# Shaping a minibinder against LafD

The target is LafD, a protein from Vibrio, and the sequence used here may represent a single domain. Its binding site is an elongated, helical surface where nonpolar residues lie among charged and polar ones.

Target sequence: MVSKHKVLTEQFRQLSQLIQIATQTADWDALKHHDLQLRELLASHKPYLNDPELATEIQRTKTVYANALNSLENELSKLQQEMSLVSAQLERATAYQLAMTMESTE

Starting binder, 93 residues: MSTEEKYKKAMKKIKEEMKKNAGNPEVLKVYKEIYKEAKKVLKRWKKIIGIIGRFVATIYYFGTLTGEEVSEEIEKKAEKLRKLLKKIKKFLN

Predicted structure:
């Protein structure tokens, strides 16, 4: 009975589902945690990863990671925009402070 | 200059203004609020960058273990990210 391959296939499926859920809900801490779990799974089961029985789940996992990367890149783009807004707030605060100083010395 | 570099420079300036205005509570409060928001955004940004780096590394590791080629799209993302992480490590350390 090939129980190791069945267990490994189910573990890949479970982690893929958890990564998909974390991506959809923008739970980046969960996403990081599930990646750590997947890395350990890969490291522990190297001889079994080329098994044709696992090929479908392996390909699903790769696709799930690619989709998660796209979502992470979109989140990064949003954060870069937020960083620019903070910089603009600083510029406005500095300009207001200068205007108030000039008004006081009149 | 990259967005990250501009932002780090802006955070430096905010700290300088807080120091200059330590004797003016109204002005200090404004800069403190801006600094607090800046720290939150930077922390979230660093977290996302770190996760992207880990995900790219895992995809390459998986491909190496299975003997399958990494897609051209992912290779482009990995190279872009690798350059970005190199710049960030230099600024954060």
């Amino acid at each position: 009975m090939v129980s190791k391959h069945k267990v490994l296939t189910e573990q890949f499926r479970q982690l893929s589902q958890l990564i998909q859920i974390a991506t959809q809900t923008a739970d980046w801490d969960a996403l990081k945690h599930h990646d750590l779990q997947l890395r350990e799974l890969l490291a522990s089961h190297k001889p079994y990863l080329n098994d044709p029985e696992l090929a479908t789940e392996i390909q699903r996992t790769k696709t799930v990671y690619a989709n998660a990367l796209n979502s992470l890149e979109n989140e990064l783009s949003k954060l870069q925009q937020e960083m620019s807004l903070v910089s603009a707030q600083l510029e406005r605060a500095t300009a207001y402070q200068l205007a108030m100083t000039m008004e006081s010395t009149e | 200059m990259s967005t990250e570099e501009k932002y780090k420079k802006a955070m430096k300036k905010i700290k300088e203004e807080m120091k200059k205005n330590a004797g003016n509570p109204e002005v200090l409060k404004v800069y403190k609020e801006i600094y607090k928001e800046a720290k939150k955004v930077l922390k979230r940004w660093k977290k996302i960058i770190g996760i992207i780096g880990r995900f790219v590394a895992t995809i390459y590791y998986f491909g190496t273990l299975t003997g399958e080629e990494v897609s051209e799209e992912i290779e482009k993302k990995a190279e872009k990210l690798r350059k970005l992480l190199k710049k960030i490590k230099k600024f954060l350390n």

The binder's second helix makes most of the contacts. All structures and binding effects here are computed predictions and may be mistaken. Each variant is built on, and compared with, the best design so far, called the template. Substituted residues always belong to the binder, and the partners they touch to the target.

## Variant 1

The substitutions are Glu37Phe, Arg44Asn, Ile52Lys and Thr58Pro. Glu37 grazes Val86, Arg44 forms salt bridges with Glu75 and Glu82, Ile52 rests on Leu69 and Leu72, and Thr58 hydrogen-bonds to Asp35.

The predicted effect is negative. Phe37 packs against Val86 and Lys52 pairs with Glu73, but the bridges at 44 and the hydrogen bond at 58 disappear. Proline, lacking a backbone NH, may also distort the helix.

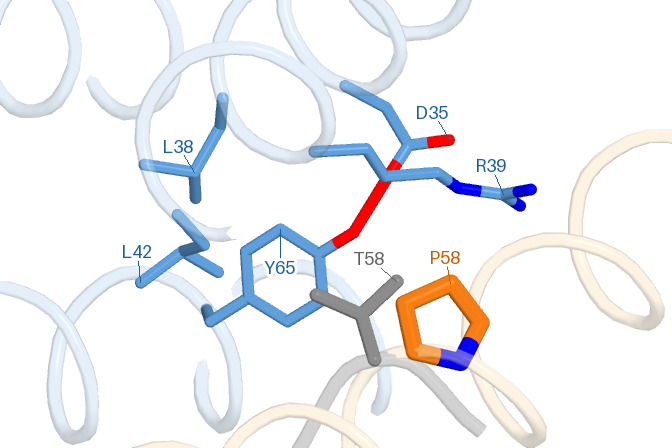
Thr58Pro near the target's Asp35, Arg39 and Tyr65, with the old side chain gray, the new one orange and target residues blue. In every panel, a dashed line is a polar contact in that particular model; the description keeps to bonds found in a majority of the models.

## Variant 2

Ala38Gly, Trp45Tyr and Phe55Leu come together. Ala38 hardly reaches Val86, Trp45 lies on Leu76, Leu79 and Met83, and Phe55 touches Ile19, Leu31, Asp35, Tyr65, Ala68 and Leu69.

This variant is more likely to bind, by the model, and becomes the template. Tyr45 keeps tryptophan's partners and adds a hydrogen bond to Gln80, while Leu55 retains only Asp35, Tyr65 and Leu69. The new bond may help, although no substitution can be credited individually.

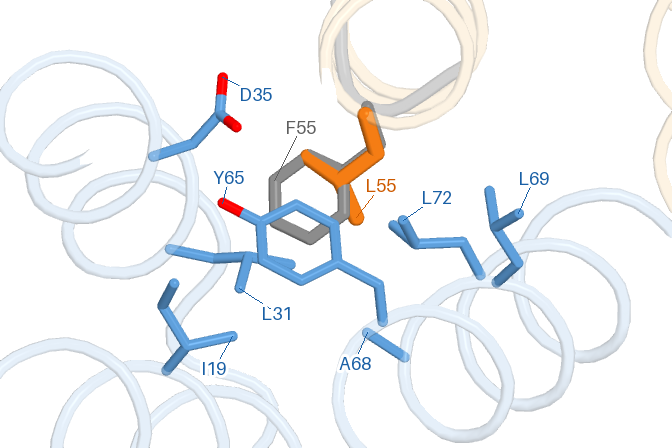
Phe55Leu among the target's Leu31, Asp35, Tyr65 and Leu69.

## Variant 3

Ile52Tyr replaces a branched side chain that packs against Leu69 and Leu72.

The predicted effect is positive, and Tyr52 is carried forward. It keeps both leucine contacts while also lying against Glu73 and hydrogen-bonding to it. Tyrosine probably suits this boundary because its ring covers nonpolar surface and its hydroxyl can meet the neighboring acid.

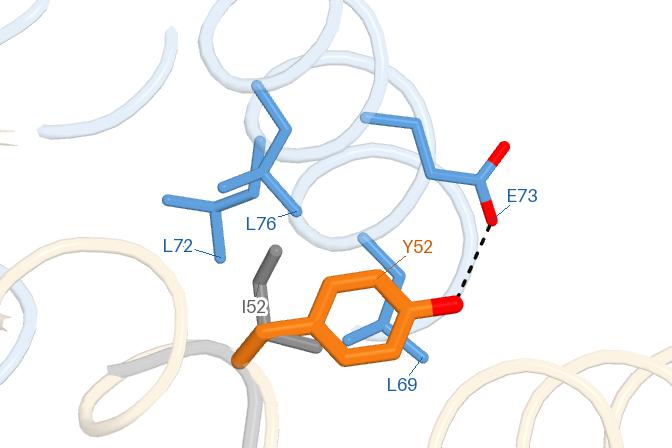
Ile52Tyr beside the target's Leu69, Leu72 and Glu73.

## Variant 4

Val30Glu puts a charge where valine touches Ala93 and Tyr96.

Predicted binding is essentially unchanged, so the template stays. Glu30 keeps only Ala93, and the binder's Asn21 and Tyr31 lose their hydrogen bonds to the target's Gln97. This end of the interface appears forgiving.

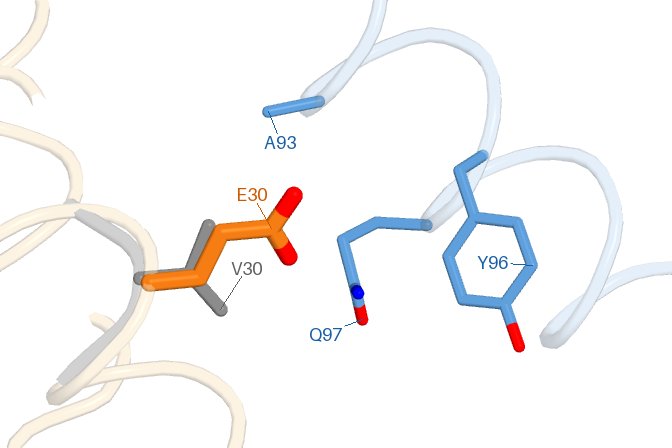
Val30Glu near the target's Ala93, Tyr96 and Gln97.

## Variant 5

This variant combines Lys32Gln, Val41Ile, Lys47Tyr and Arg54Asp. Lys32 has no lasting target contact, and Val41 touches Glu82 and Met83. Lys47 pairs with Asp29, while Arg54 bridges to Asp35 and lies against the target's Lys32.

By the model, binding is more likely, and all four enter the template. Gln32 and Ile41 leave their contacts unchanged. Tyr47 hydrogen-bonds to Asp29 and packs against the target's Lys32, which now forms a salt bridge with Asp54. Trading two positive neighbors of that lysine for a ring and an acid plausibly outweighs placing Asp54 near the like-charged Asp35.

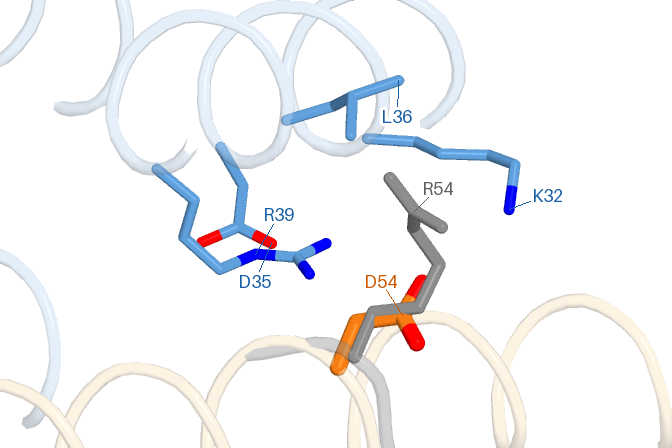
Arg54Asp near the target's Lys32, Asp35 and Arg39.

## Variant 6

Ile41Tyr enlarges a residue resting on Glu82 and Met83.

The predicted effect is neutral, and isoleucine is kept. Tyr41 touches Glu82 but loses Met83, so the extra bulk seems to find no useful surface.

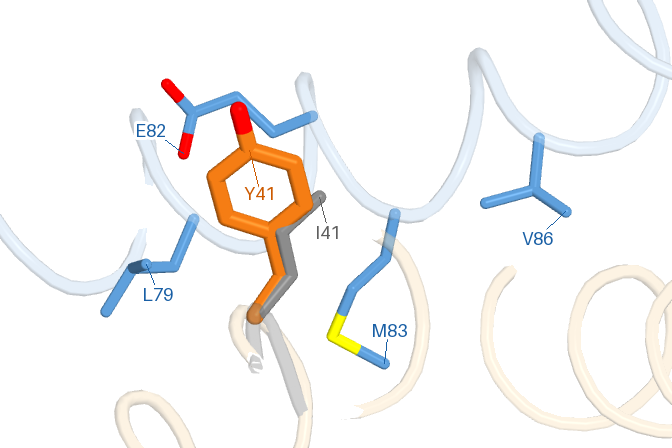
Ile41Tyr beside the target's Glu82 and Met83.

## Variant 7

Here the substitutions are Ala10Phe, Tyr31Phe and Ile49Gly. Ala10 touches Val86 and Ser87, Tyr31 packs against Leu90 and Ala93 and hydrogen-bonds to Gln97, and Ile49 meets Leu76.

The variant is about as likely to bind as the template, by the model, and is not adopted. Phe10 adds Met83 and Leu90, Phe31 exchanges the hydrogen bond for contact with Thr94, and Gly49 nearly loses Leu76. Gains and losses may cancel.

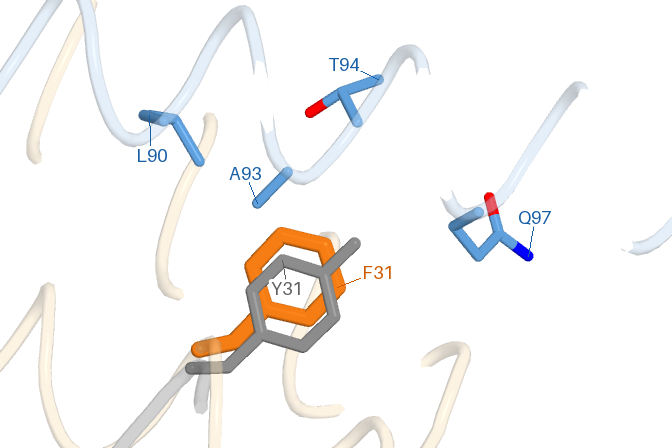
Tyr31Phe near the target's Leu90, Ala93, Thr94 and Gln97.

## Variant 8

Ile34Arg, Ile48Gln, Asp54Glu and Phe62Leu are made together. Ile34 touches Gln89, and Asp54 pairs with the target's Lys32. Ile48 sits among Trp28, Leu72, Glu75, Leu76 and Leu79, and Phe62 among Phe12, Leu38, Ile58, Thr61, Lys62 and Tyr65.

The model rates this combination less likely to bind. Glu54 preserves the salt bridge, but Arg34 only skims Gln89, Gln48 loses Leu72 and Leu62 loses Leu38. A polar amide in the largely nonpolar surroundings of 48 is one plausible cost.

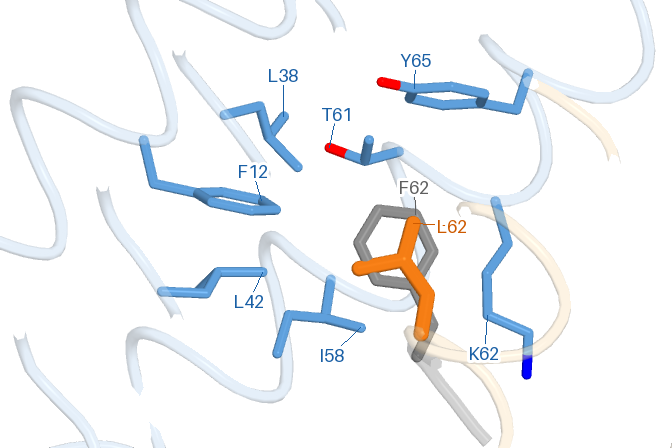
Phe62Leu among the target's Phe12, Leu38, Ile58 and Tyr65.

## Variant 9

The changes are Tyr45Trp, Tyr61Leu, Phe62His and Thr66Asn. Tyr45 spans Leu76 to Met83 and bonds to Gln80, Tyr61 touches Leu42, Phe62 occupies the pocket by Phe12, and Thr66 meets Ile58.

Their predicted effect is negative. Trp45 keeps only Leu79 and Met83, Leu61 shifts to Arg39, and Asn66 makes only glancing contacts. His62 gains Leu42 but leaves Phe12, Leu38, Thr61 and Tyr65. Poorer packing in two regions may be responsible.

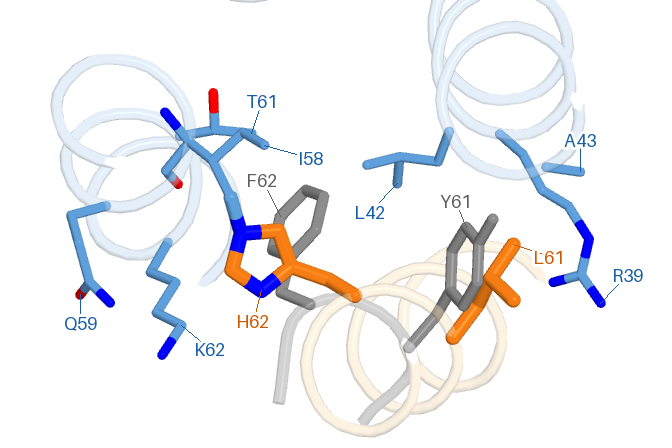
Phe62His and Tyr61Leu near the target's Arg39, Leu42, Ile58 and Lys62.

## Variant 10

Glu4Asn, Lys6Val, Glu26Arg and Tyr45Arg are introduced. Glu4 and Tyr45 both hydrogen-bond to Gln80, Lys6 brushes Ser87, and Glu26 bonds to Tyr96 while touching Met100.

Binding becomes less likely, by the model. Val6 remains marginal, and the hydrogen bonds at 4, 26 and 45 all vanish. Arg45 also loses Leu76, and its charge probably suits the remaining Leu79 and Met83 poorly.

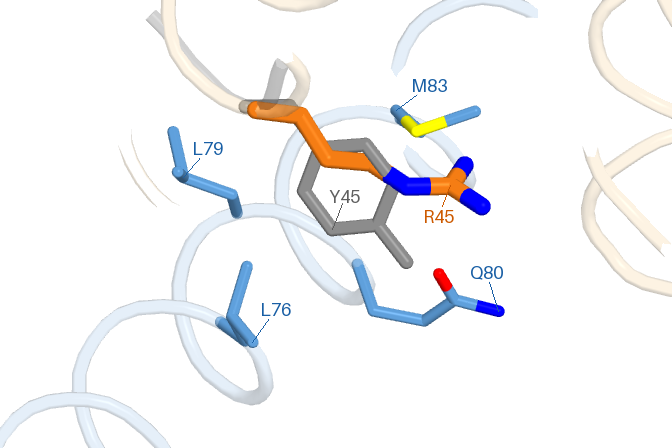
Tyr45Arg beside the target's Leu76, Leu79, Gln80 and Met83.

## Variant 11

This variant carries Ile48Tyr, Ile51Leu, Thr58Tyr and Lys77Leu. Both isoleucines pack against Trp28 and Leu72, among others. Thr58 hydrogen-bonds to Asp35 and Arg39, while Lys77 bonds to Asn70 and pairs with Glu73.

The predicted effect is strongly negative. Tyr48 and Leu51 keep the same partners, but the polar bonds at 58 and 77 are lost, as are the binder's links from Arg44 to Glu75 and from Tyr45 to Gln80. Two bulky rings may be crowding the interface.

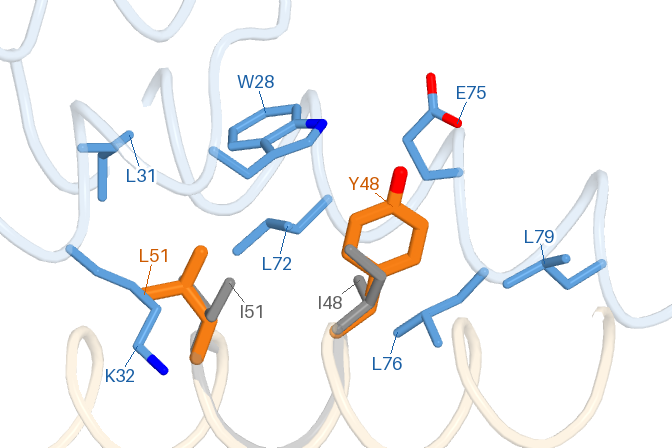
Ile48Tyr and Ile51Leu against the target's Trp28, Leu31, Leu72 and Leu76.

## Variant 12

Phe62Tyr adds a hydroxyl to the ring nestled between Phe12, Leu38, Ile58 and Tyr65.

The model sees little difference in the likelihood of binding, and phenylalanine stays. Tyr62 touches Leu42, Ile58 and Lys62, giving up Phe12, Leu38, Thr61 and Tyr65. A large aromatic ring can apparently settle here in more than one way.

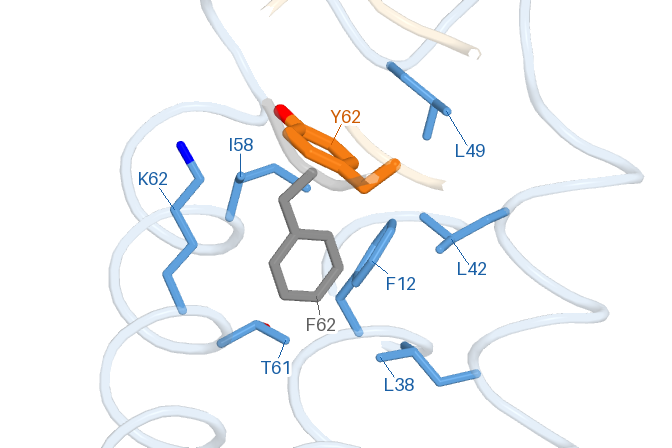
Phe62Tyr near the target's Phe12, Leu42, Ile58 and Lys62.

## Variant 13

Tyr45Phe, Asp54Val, Glu68Met and Lys77Arg alter four polar contacts: Tyr45 with Gln80, Asp54 with Lys32, Glu68 with Gln59 and Lys62, and Lys77 with Asn70 and Glu73.

The result is less likely to bind, by the model. Arg77 reproduces lysine's contacts, and Phe45 keeps its packing without the hydrogen bond. Val54 and Met68 cannot form salt bridges, so lost polar pairing is the likeliest explanation.

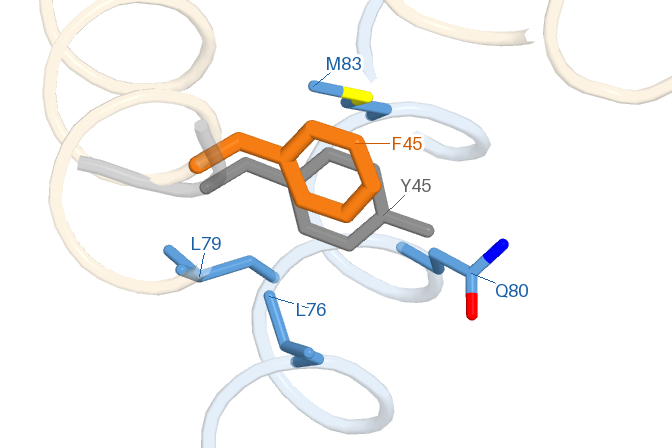
Tyr45Phe beside the target's Leu76, Leu79, Gln80 and Met83.

## Variant 14

Glu4Ile, Tyr7Arg, Glu26Gln and Phe62Leu reach both ends of the interface. Glu4 bonds to Gln80, Tyr7 covers Met83 and Val86, Glu26 meets Tyr96 and Met100, and Phe62 sits in its pocket by Phe12.

By the model, this variant is far less likely to bind. Ile4 and Gln26 make no persistent contact, Arg7 keeps only Met83, and Leu62 only Phe12 and Ile58. These scattered losses probably add up.

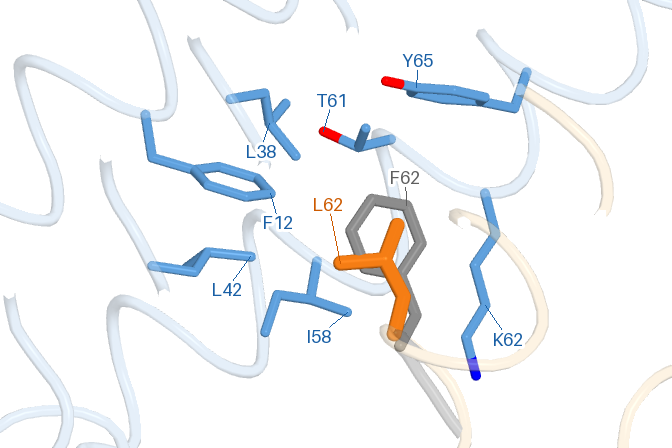
Phe62Leu near the target's Phe12, Leu38, Ile58 and Tyr65.

## Variant 15

Tyr52Leu replaces the ring that covers Leu69 and Leu72 and hydrogen-bonds to Glu73.

On its own, it has a negative predicted effect. Leu52 touches all three residues but cannot make the hydrogen bond. Together with variant 3, this suggests that aliphatic packing falls short of what a hydroxyl-bearing ring provides.

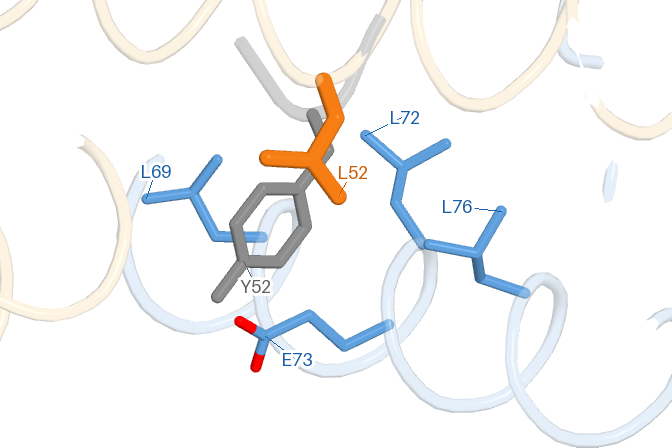
Tyr52Leu beside the target's Leu69, Leu72 and Glu73.

## Variant 16

Arg44Gln, Tyr45Leu and Asp54Asn replace the residues that bond to Glu75, Gln80 and the target's Lys32, respectively.

The predicted effect is negative. Gln44 keeps only Leu79, Leu45 only Leu79 and Met83, and Asn54 scarcely engages the target. Neutral amides seem poor replacements for the charges, although the smaller side chain at 45 could equally be responsible.

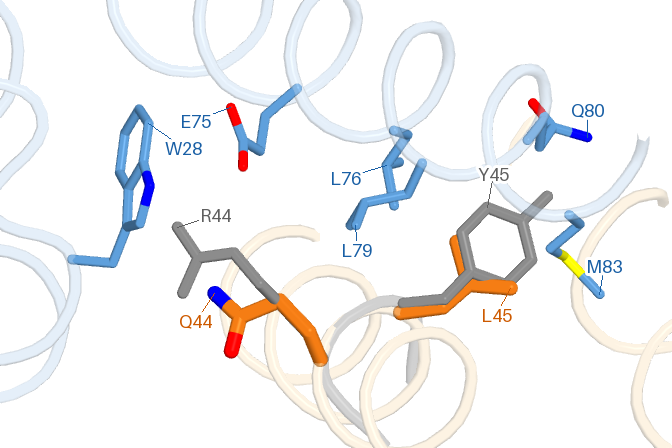
Tyr45Leu and Arg44Gln near the target's Glu75, Leu79, Gln80 and Met83.

## Variant 17

The substitutions are Tyr52Lys, Asp54Glu and Ile59Val. Tyr52 meets Leu69, Leu72 and Glu73, Asp54 pairs with Lys32, and Ile59 packs against Tyr65 and Leu69.

The model makes binding less likely. Lys52 forms a salt bridge with Glu73, and Glu54 switches to Arg39, but Lys52 and Val59 both lose Leu69. The new ion pairs apparently do not make up for the packing and pairing given up.

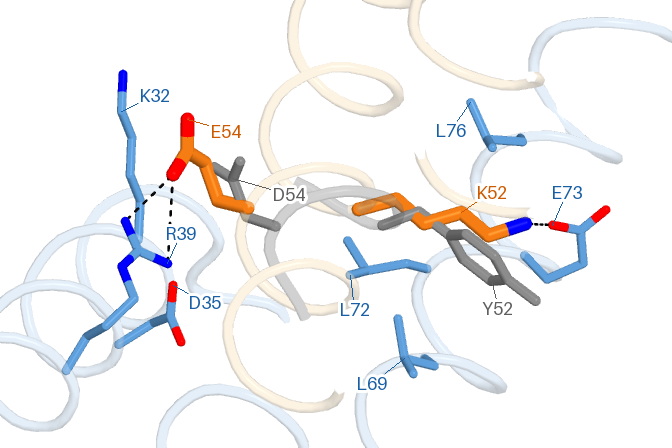
Tyr52Lys and Asp54Glu near the target's Lys32, Arg39, Leu69 and Glu73.

## The resulting design and what LafD favors

The best design is variant 5, which carries Lys32Gln, Ala38Gly, Val41Ile, Trp45Tyr, Lys47Tyr, Ile52Tyr, Arg54Asp and Phe55Leu. By the model, it is far more likely to bind than the starting design, and its interface is predicted with confidence.

Final sequence: MSTEEKYKKAMKKIKEEMKKNAGNPEVLKVYQEIYKEGKKILKRYKYIIGIYGDLVATIYYFGTLTGEEVSEEIEKKAEKLRKLLKKIKKFLN

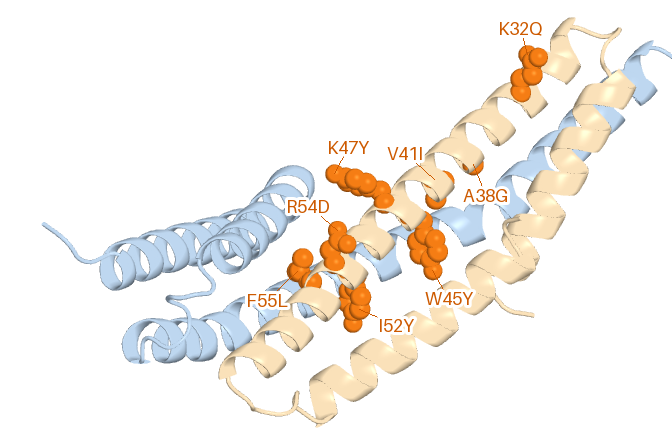
The final complex, with the target pale blue, the binder pale orange and side chains that differ from the start as orange spheres.

The predictions favor a nonpolar stripe along the binder's second helix: Ile48, Ile51, Leu55 and Ile59 against the target's Trp28, Leu31, Tyr65 and the leucines from 69 to 79, followed by phenylalanine or tyrosine at binder position 62. Along its edge they favor tyrosines that both pack and hydrogen-bond. The clearest case is Tyr52 with the target's Glu73. Tyr45 with Gln80 and Tyr47 with Asp29 follow the same pattern, though they are tested only in combinations.

Grouped substitutions also support keeping the binder's Arg44, Asp54, Thr58, Glu68 and Lys77 paired with the target's Glu75, Lys32, Asp35, Lys62 and Glu73, respectively. Binder positions 30 and 41 tolerate the changes tried. The predictions argue against leucine at 52 and, less directly, against lysine there, removing salt bridges, polar or bulky residues at 48, proline or a large ring at 58, and smaller side chains at 62.